Biochemist: The starting design is a 90-residue minibinder against TusB, a sulfurtransferase complex subunit from Vibrio.

The target: MLHIVKSVDKLKLALAYSQQKDHILLVEDAVYVCLPNHELFNQISTVEHVSVLKTDLDSRGLQQLASSTLDQVDFDGFVKLTVLNDKSVTW

The starting design: NNNSGLPQISKEELLEAVEYFLREFLKNGLERQKELAREALREARRADIGPKTKKAFEVTFIVAIETDNPAYIRGAYRVAQKLYRELKAQ

This is the structural model for those sequences.
Amino acid sequence: MLHIVKSVDKLKLALAYSQQKDHILLVEDAVYVCLPNHELFNQISTVEHVSVLKTDLDSRGLQQLASSTLDQVDFDGFVKLTVLNDKSVTW
Amino acid sequence: NNNSGLPQISKEELLEAVEYFLREFLKNGLERQKELAREALREARRADIGPKTKKAFEVTFIVAIETDNPAYIRGAYRVAQKLYRELKAQ
């Protein structure tokens, strides 16, 4: 299952509902959790399948501040994730 | 929805519809861009093509319909170009 998380406020709930095989995609304001000093950074860093939309990092000026350990995907990667997962939930 | 027994269109008919979308999309403002994406989405849903490719077109056009974000609009346009080229090369 793909979990598309649009805000930081919903991330804890999305993680609680996710299974280990599920994919977490961080978009919009949720991309702020990719900053190493963010409260939820350590929690998101333990997730096996997590990606962040590069477009949203760039539009917020976070390219140099975001942790390089998280997988960044472009819009093509976003479309591929939605194709690979039969079900998606948006948070 | 081709599952509902609605008439399908051919791969070539979809390529023509997507080519029209690609030609007209960036020339137009947001409201016309959404109309073009809705037209392209209707054709993609009816197309007799592989299900993964169909879903990729559908998701791409849905994003173009639902967003006001210029970066997402350009992203959707670029993915539509890539999908067009890949389908045409088959």

How does it sit?

Structural biologist: Every structure and binding effect here is computed, not measured. The binder's third and fourth helices lie against a mostly helical patch. From helix 3, K52 and K55 rest on target V83, V59 on target T82 and V63 on target F75, and K55 hydrogen-bonds to the target backbone at T82 and N85. From helix 4, Y72 covers target L53, T55 and D56, A76 and V79 meet target F75, and K82 forms a salt bridge with target D76.

Biochemist: The first round swaps binder T60->F. What happens?

Structural biologist: T60, in helix 3, only grazes target V79. With phenylalanine, predicted affinity is far lower, and no reliable placement of the binder emerges. The ring probably needs more room than this spot offers, so threonine stays.

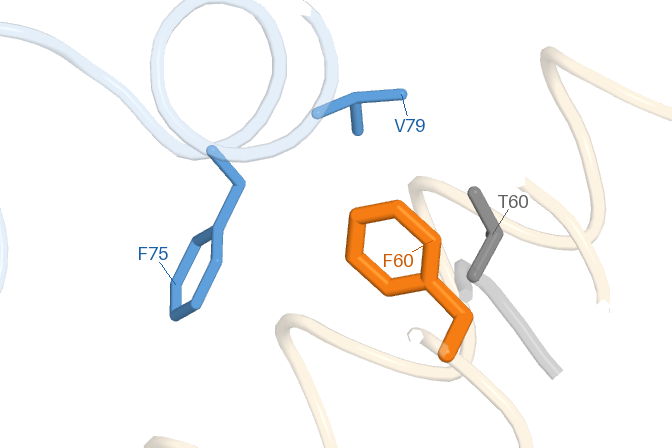
Binder T60->F near target F75 and V79, with the old side chain gray, the new one orange and target residues blue. Each close-up shows one of several predicted models, with close polar atoms joined by dashes; only those that persist from model to model count as bonds in the text.

Biochemist: What about V59->T with N69->D?

Structural biologist: Binder V59 leans on target T82, while N69, in a loop, has no lasting contact. The modelled interaction gets stronger, and this becomes the working design. Binder T59 lies against target V79 and T82 and hydrogen-bonds to the latter. Binder V63 also reaches target F78, and K55 bonds to the target backbone at D86. Threonine plausibly helps by adding a hydroxyl to a valine-like shape, whereas D69 sits near the like charge of target D56, but neither swap is tested alone.

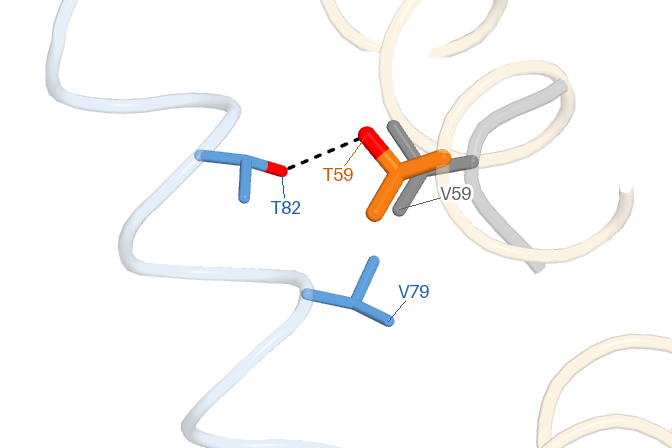
Binder V59->T with target V79 and T82.

Biochemist: And K52->I together with K55->L?

Structural biologist: Both lysines touch target V83, and K55 also bonds to the target backbone at T82 and D86. This variant is expected to be a much weaker binder, so both stay. It has no dependable bound arrangement to inspect. Losing the long, charged side chains may matter, though this round cannot say which.

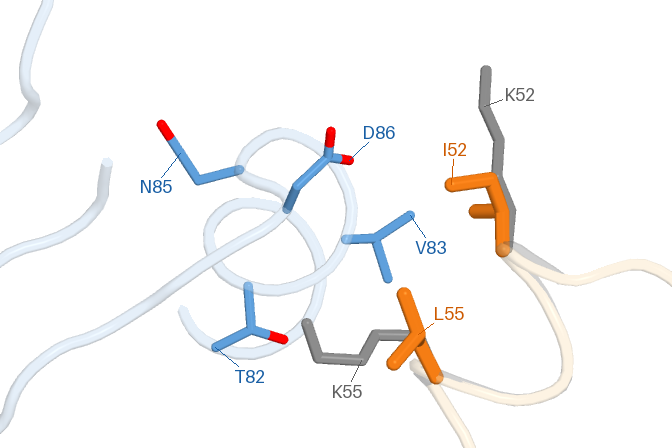
Binder K52->I and K55->L, laid onto the earlier design's pose, with target T82, V83, N85 and D86.

Biochemist: How do N3->K and A64->L fare?

Structural biologist: Neither binder N3, in a loop, nor A64, in helix 3, keeps contact with the target. Predicted affinity is higher, and both swaps join the working design. The new residues make no steady contact either, and binder K55 loses its bond to target D86, so the contacts don't explain the gain.

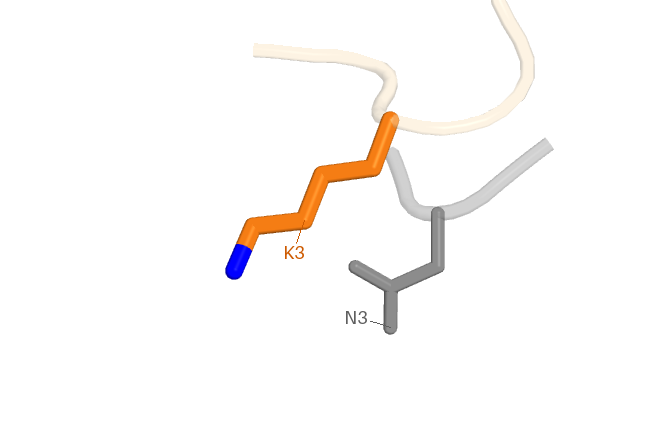
Binder N3->K, with no target residue close enough to draw.

Biochemist: What does K52->I do by itself?

Structural biologist: It replaces a lysine lying against target V83. The modelled interaction gets far weaker, again without a trustworthy pose, and K52 stays. This swap could therefore account for the earlier double's loss. Perhaps the position needs lysine's charge or flexible reach, both of which isoleucine lacks.

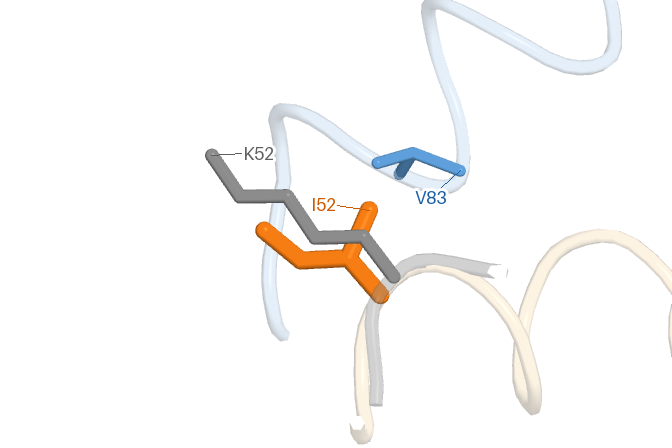
Binder K52->I beside target V83.

Biochemist: And V79->M on the binder?

Structural biologist: In the working design, that helix 4 valine touches F75 and V79 of the target. Predicted affinity is lower, so valine is retained. Methionine meets target D76 and V79 but leaves F75, suggesting that the compact side chain fits better against the ring.

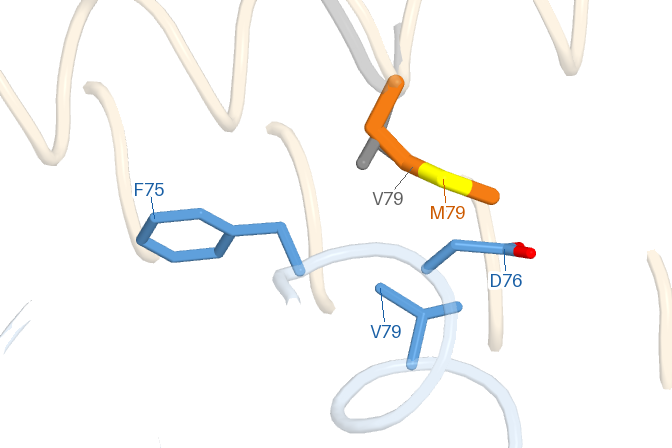
Binder V79->M with target F75, D76 and V79.

Biochemist: What comes of A56->S plus A71->G?

Structural biologist: Binder A56 brushes target V79 and V83, and binder A71 brushes target T55 and F75. The result is expected to be a much weaker binder and is dropped. Serine keeps the same light contacts, while glycine loses target F75. A hydroxyl may be unwelcome beside two valines, and glycine may loosen helix 4, but the effects can't be separated.

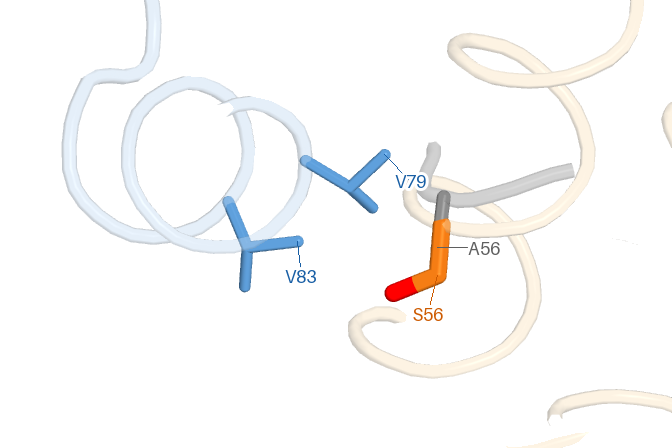
Binder A56->S with target V79 and V83.

Biochemist: Suppose K52->I is paired with T59->F?

Structural biologist: Binder K52 sits on target V83, and T59 touches target V79 and hydrogen-bonds to target T82. Predicted affinity is far lower, so neither swap is kept. Here isoleucine does contact target V83. Phenylalanine spreads over target F78, V79 and T82 without the hydrogen bond, and binder V63 loses target F78. Since K52->I is so damaging alone, the ring's own effect is unclear.

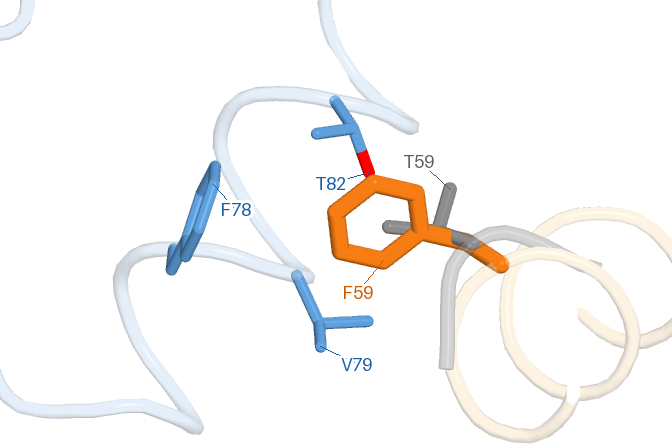
Binder T59->F with target F78, V79 and T82.

Biochemist: What happens with G75->D?

Structural biologist: Binder G75, in helix 4, only skims target F75. The modelled interaction gets stronger, and aspartate enters the working design. It hydrogen-bonds to target T55 and rests against target F75, which binder A76 now contacts too. The side chain likely fills space that glycine left empty while giving the threonine hydroxyl a partner.

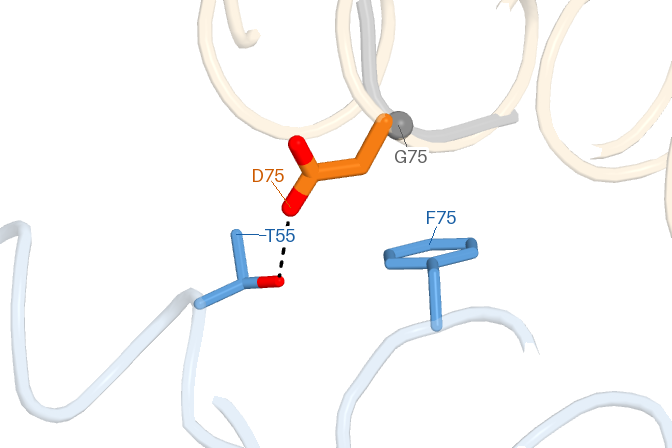
Binder G75->D with target T55 and F75.

Biochemist: And T60->V?

Structural biologist: Binder T60 still has just a glancing contact with target V79. Predicted affinity is essentially unchanged, so the working design keeps threonine. Valine touches the same residue just as lightly, which suggests the hydroxyl contributes little.

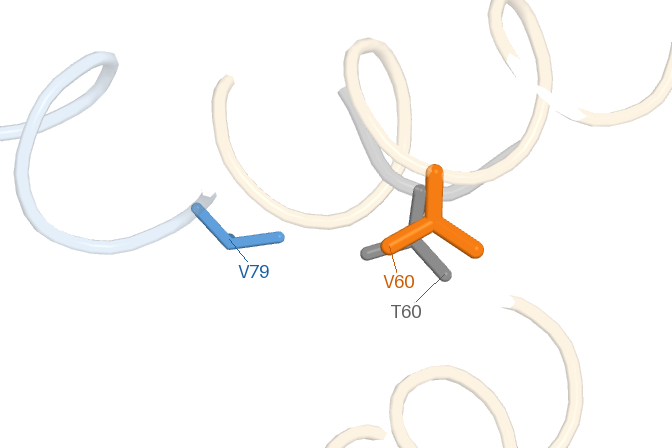
Binder T60->V beside target V79.

Biochemist: How about E12->K with K55->R?

Structural biologist: Binder E12, in helix 1, has no regular target partner, and K55 lies along target T82 and V83. The modelled interaction stays about level, and neither is adopted. K12 finds no partner either. Arginine preserves the packing and adds hydrogen bonds to the target backbone at T82 and N85, apparently with little net benefit.

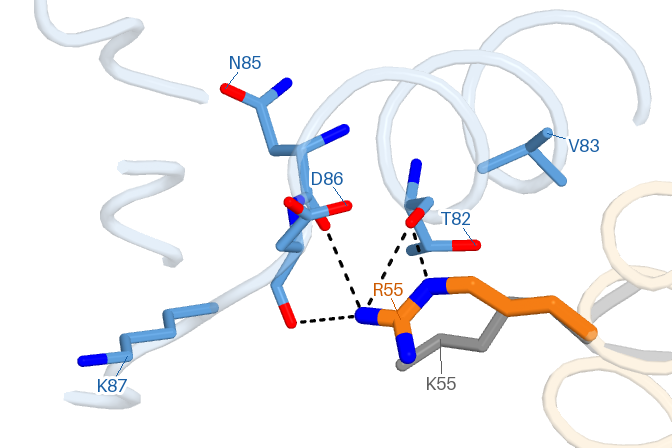
Binder K55->R with target T82, V83, N85, D86 and K87.

Biochemist: What of two methionines, T60->M and D75->M?

Structural biologist: Binder T60 grazes target V79, while binder D75 bonds to target T55 and touches target F75. Predicted affinity is much lower, and the pair is discarded. M60 reaches target F75, F78 and V79, and M75 keeps the ring contact but loses the hydrogen bond. Although binder K55 gains backbone bonds, binder T59, V63 and K82 lose their packing against target V79, F75 and D76, respectively. Crowding at 60, the missing bond at 75, or both could be responsible.

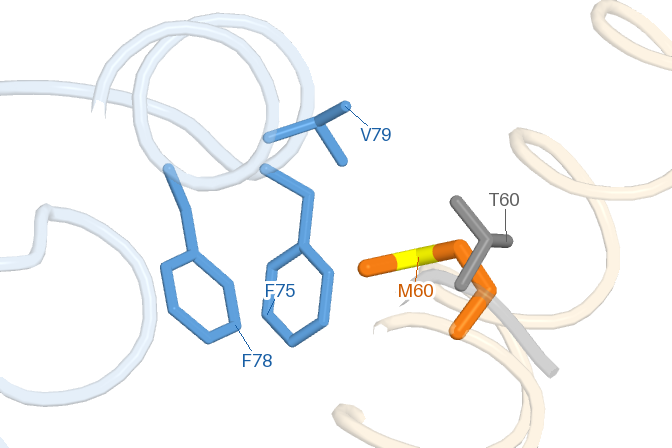
Binder T60->M with target F75, F78 and V79.

Biochemist: And the round with R46->K and V63->I?

Structural biologist: Binder R46, in helix 2, makes no persistent contact, and V63 sits against target F75 and F78. The variant is expected to bind about equally well, leaving the working design as it is. K46 stays out of contact and isoleucine meets both rings. Binder K55 gains a backbone bond to target T82, while T59 loses target F78. There seems to be room for an extra methyl group, but no reward.

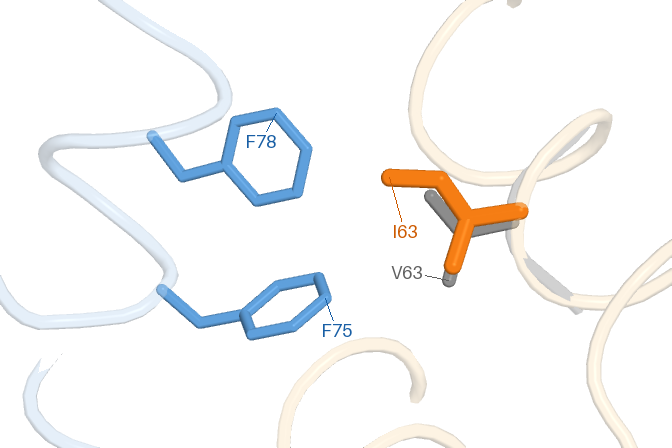
Binder V63->I with target F75 and F78.

Biochemist: What do T60->N and V79->Y do to the binder?

Structural biologist: Its T60 lightly touches target V79, and its own V79 now rests on target F75 and D76. The modelled interaction gets far weaker, so both remain. Asparagine only skims target F75, and tyrosine leaves that ring to lie on target D76 and V79. Binder K55, T59 and K82 each lose some packing. The tyrosine resembles the earlier methionine at 79, hinting at excess bulk, though asparagine may share the blame.

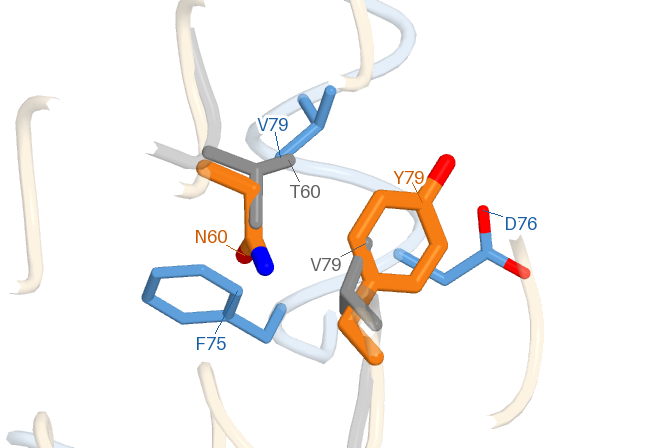
Binder V79->Y and T60->N with target F75, D76 and V79.

Biochemist: And T60->A alone?

Structural biologist: That trims the threonine brushing target V79. Predicted affinity hardly moves, and the swap isn't carried forward. Alanine has no steady target contact, so that light touch appears dispensable.

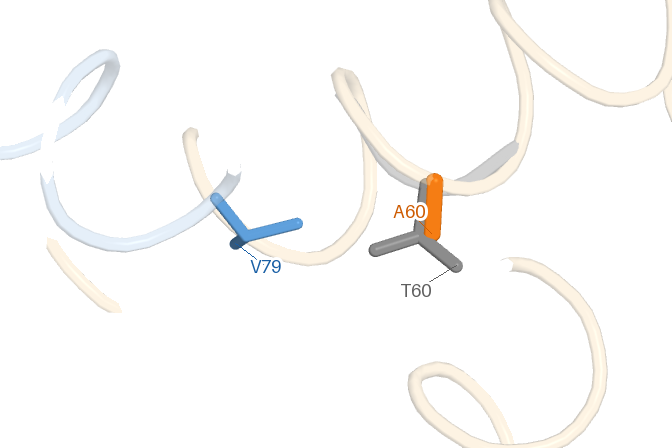
Binder T60->A beside target V79.

Biochemist: How does K55->N with A71->Q turn out?

Structural biologist: Binder K55 lies on target T82 and V83, and A71 just reaches target T55 and S59. This is expected to be a far weaker binder and is set aside. Its placement is too uncertain to read contacts from. Asparagine may be too short, or glutamine too large for alanine's space.

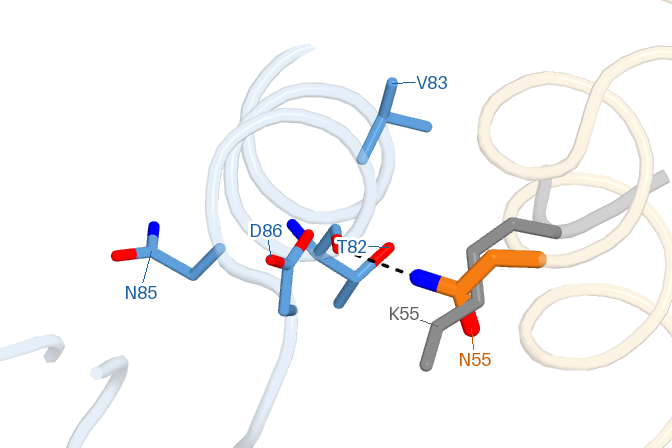
Binder K55->N with target T82, V83, N85 and D86.

Biochemist: What about Y72->L and A76->V?

Structural biologist: Binder Y72 spans target L53, T55, D56 and F75, hydrogen-bonding to D56, and binder A76 touches target F75. The modelled interaction gets much weaker, so neither is taken up. Leucine retains only target T55 and F75, and valine stays on that ring. Binder K55 and D69 gain hydrogen bonds, but K55 and T59 lose some packing. Losing tyrosine's broad ring and hydroxyl is a likely cause, although valine could also crowd the interface.

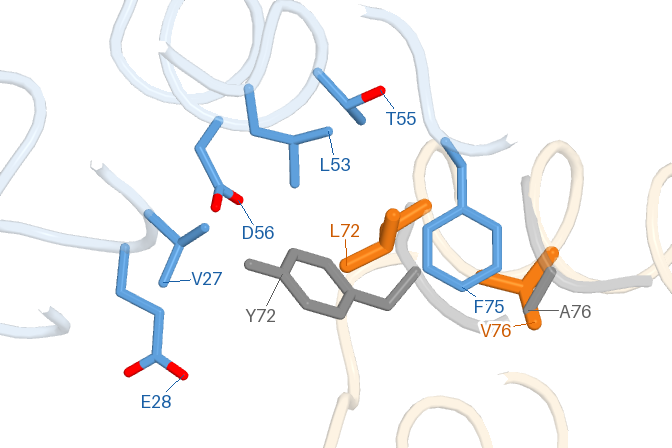
Binder Y72->L and A76->V with target V27, E28, L53, T55, D56 and F75.

Biochemist: Which design comes out best overall?

Structural biologist: The working design carrying N3->K, V59->T, A64->L, N69->D and G75->D. Its predicted affinity is far higher than the starting design's, and its interface is modelled with confidence.

Its sequence: NNKSGLPQISKEELLEAVEYFLREFLKNGLERQKELAREALREARRADIGPKTKKAFETTFIVLIETDDPAYIRDAYRVAQKLYRELKAQ

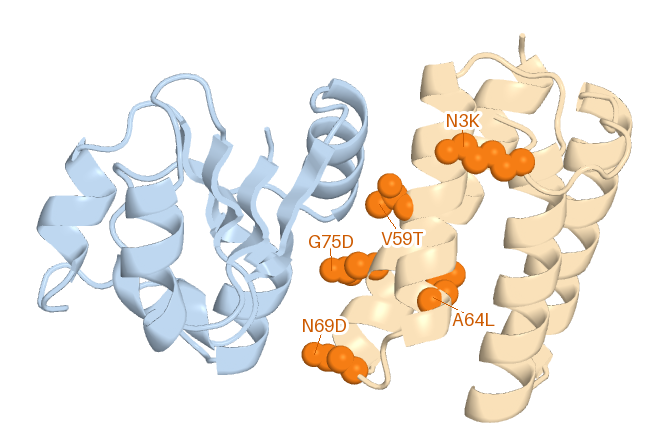
The whole final complex, with the target pale blue, the binder pale orange and side chains that differ from the start as orange spheres.

Biochemist: So what does this target want from a binder?

Structural biologist: The predictions favor compact side chains over the target's hydrophobic F75, F78 and V79: on the binder, valine or isoleucine at 63, valine at 79, and threonine, valine or alanine at 60. Around that patch they favor residues that both pack and hydrogen-bond, with binder D75 facing target T55, T59 facing target T82 and Y72 facing target D56, though only D75 is tested alone. They also favor the binder's lysine at 52 and lysine or arginine at 55, along target V83. Binder K82 keeps its salt bridge to target D76 but is never varied.

They disfavor isoleucine at binder position 52, phenylalanine at 60 and methionine at 79. Paired swaps suggest, less firmly, keeping the binder's alanines at 56, 71 and 76 and avoiding shorter side chains at 55 and 72.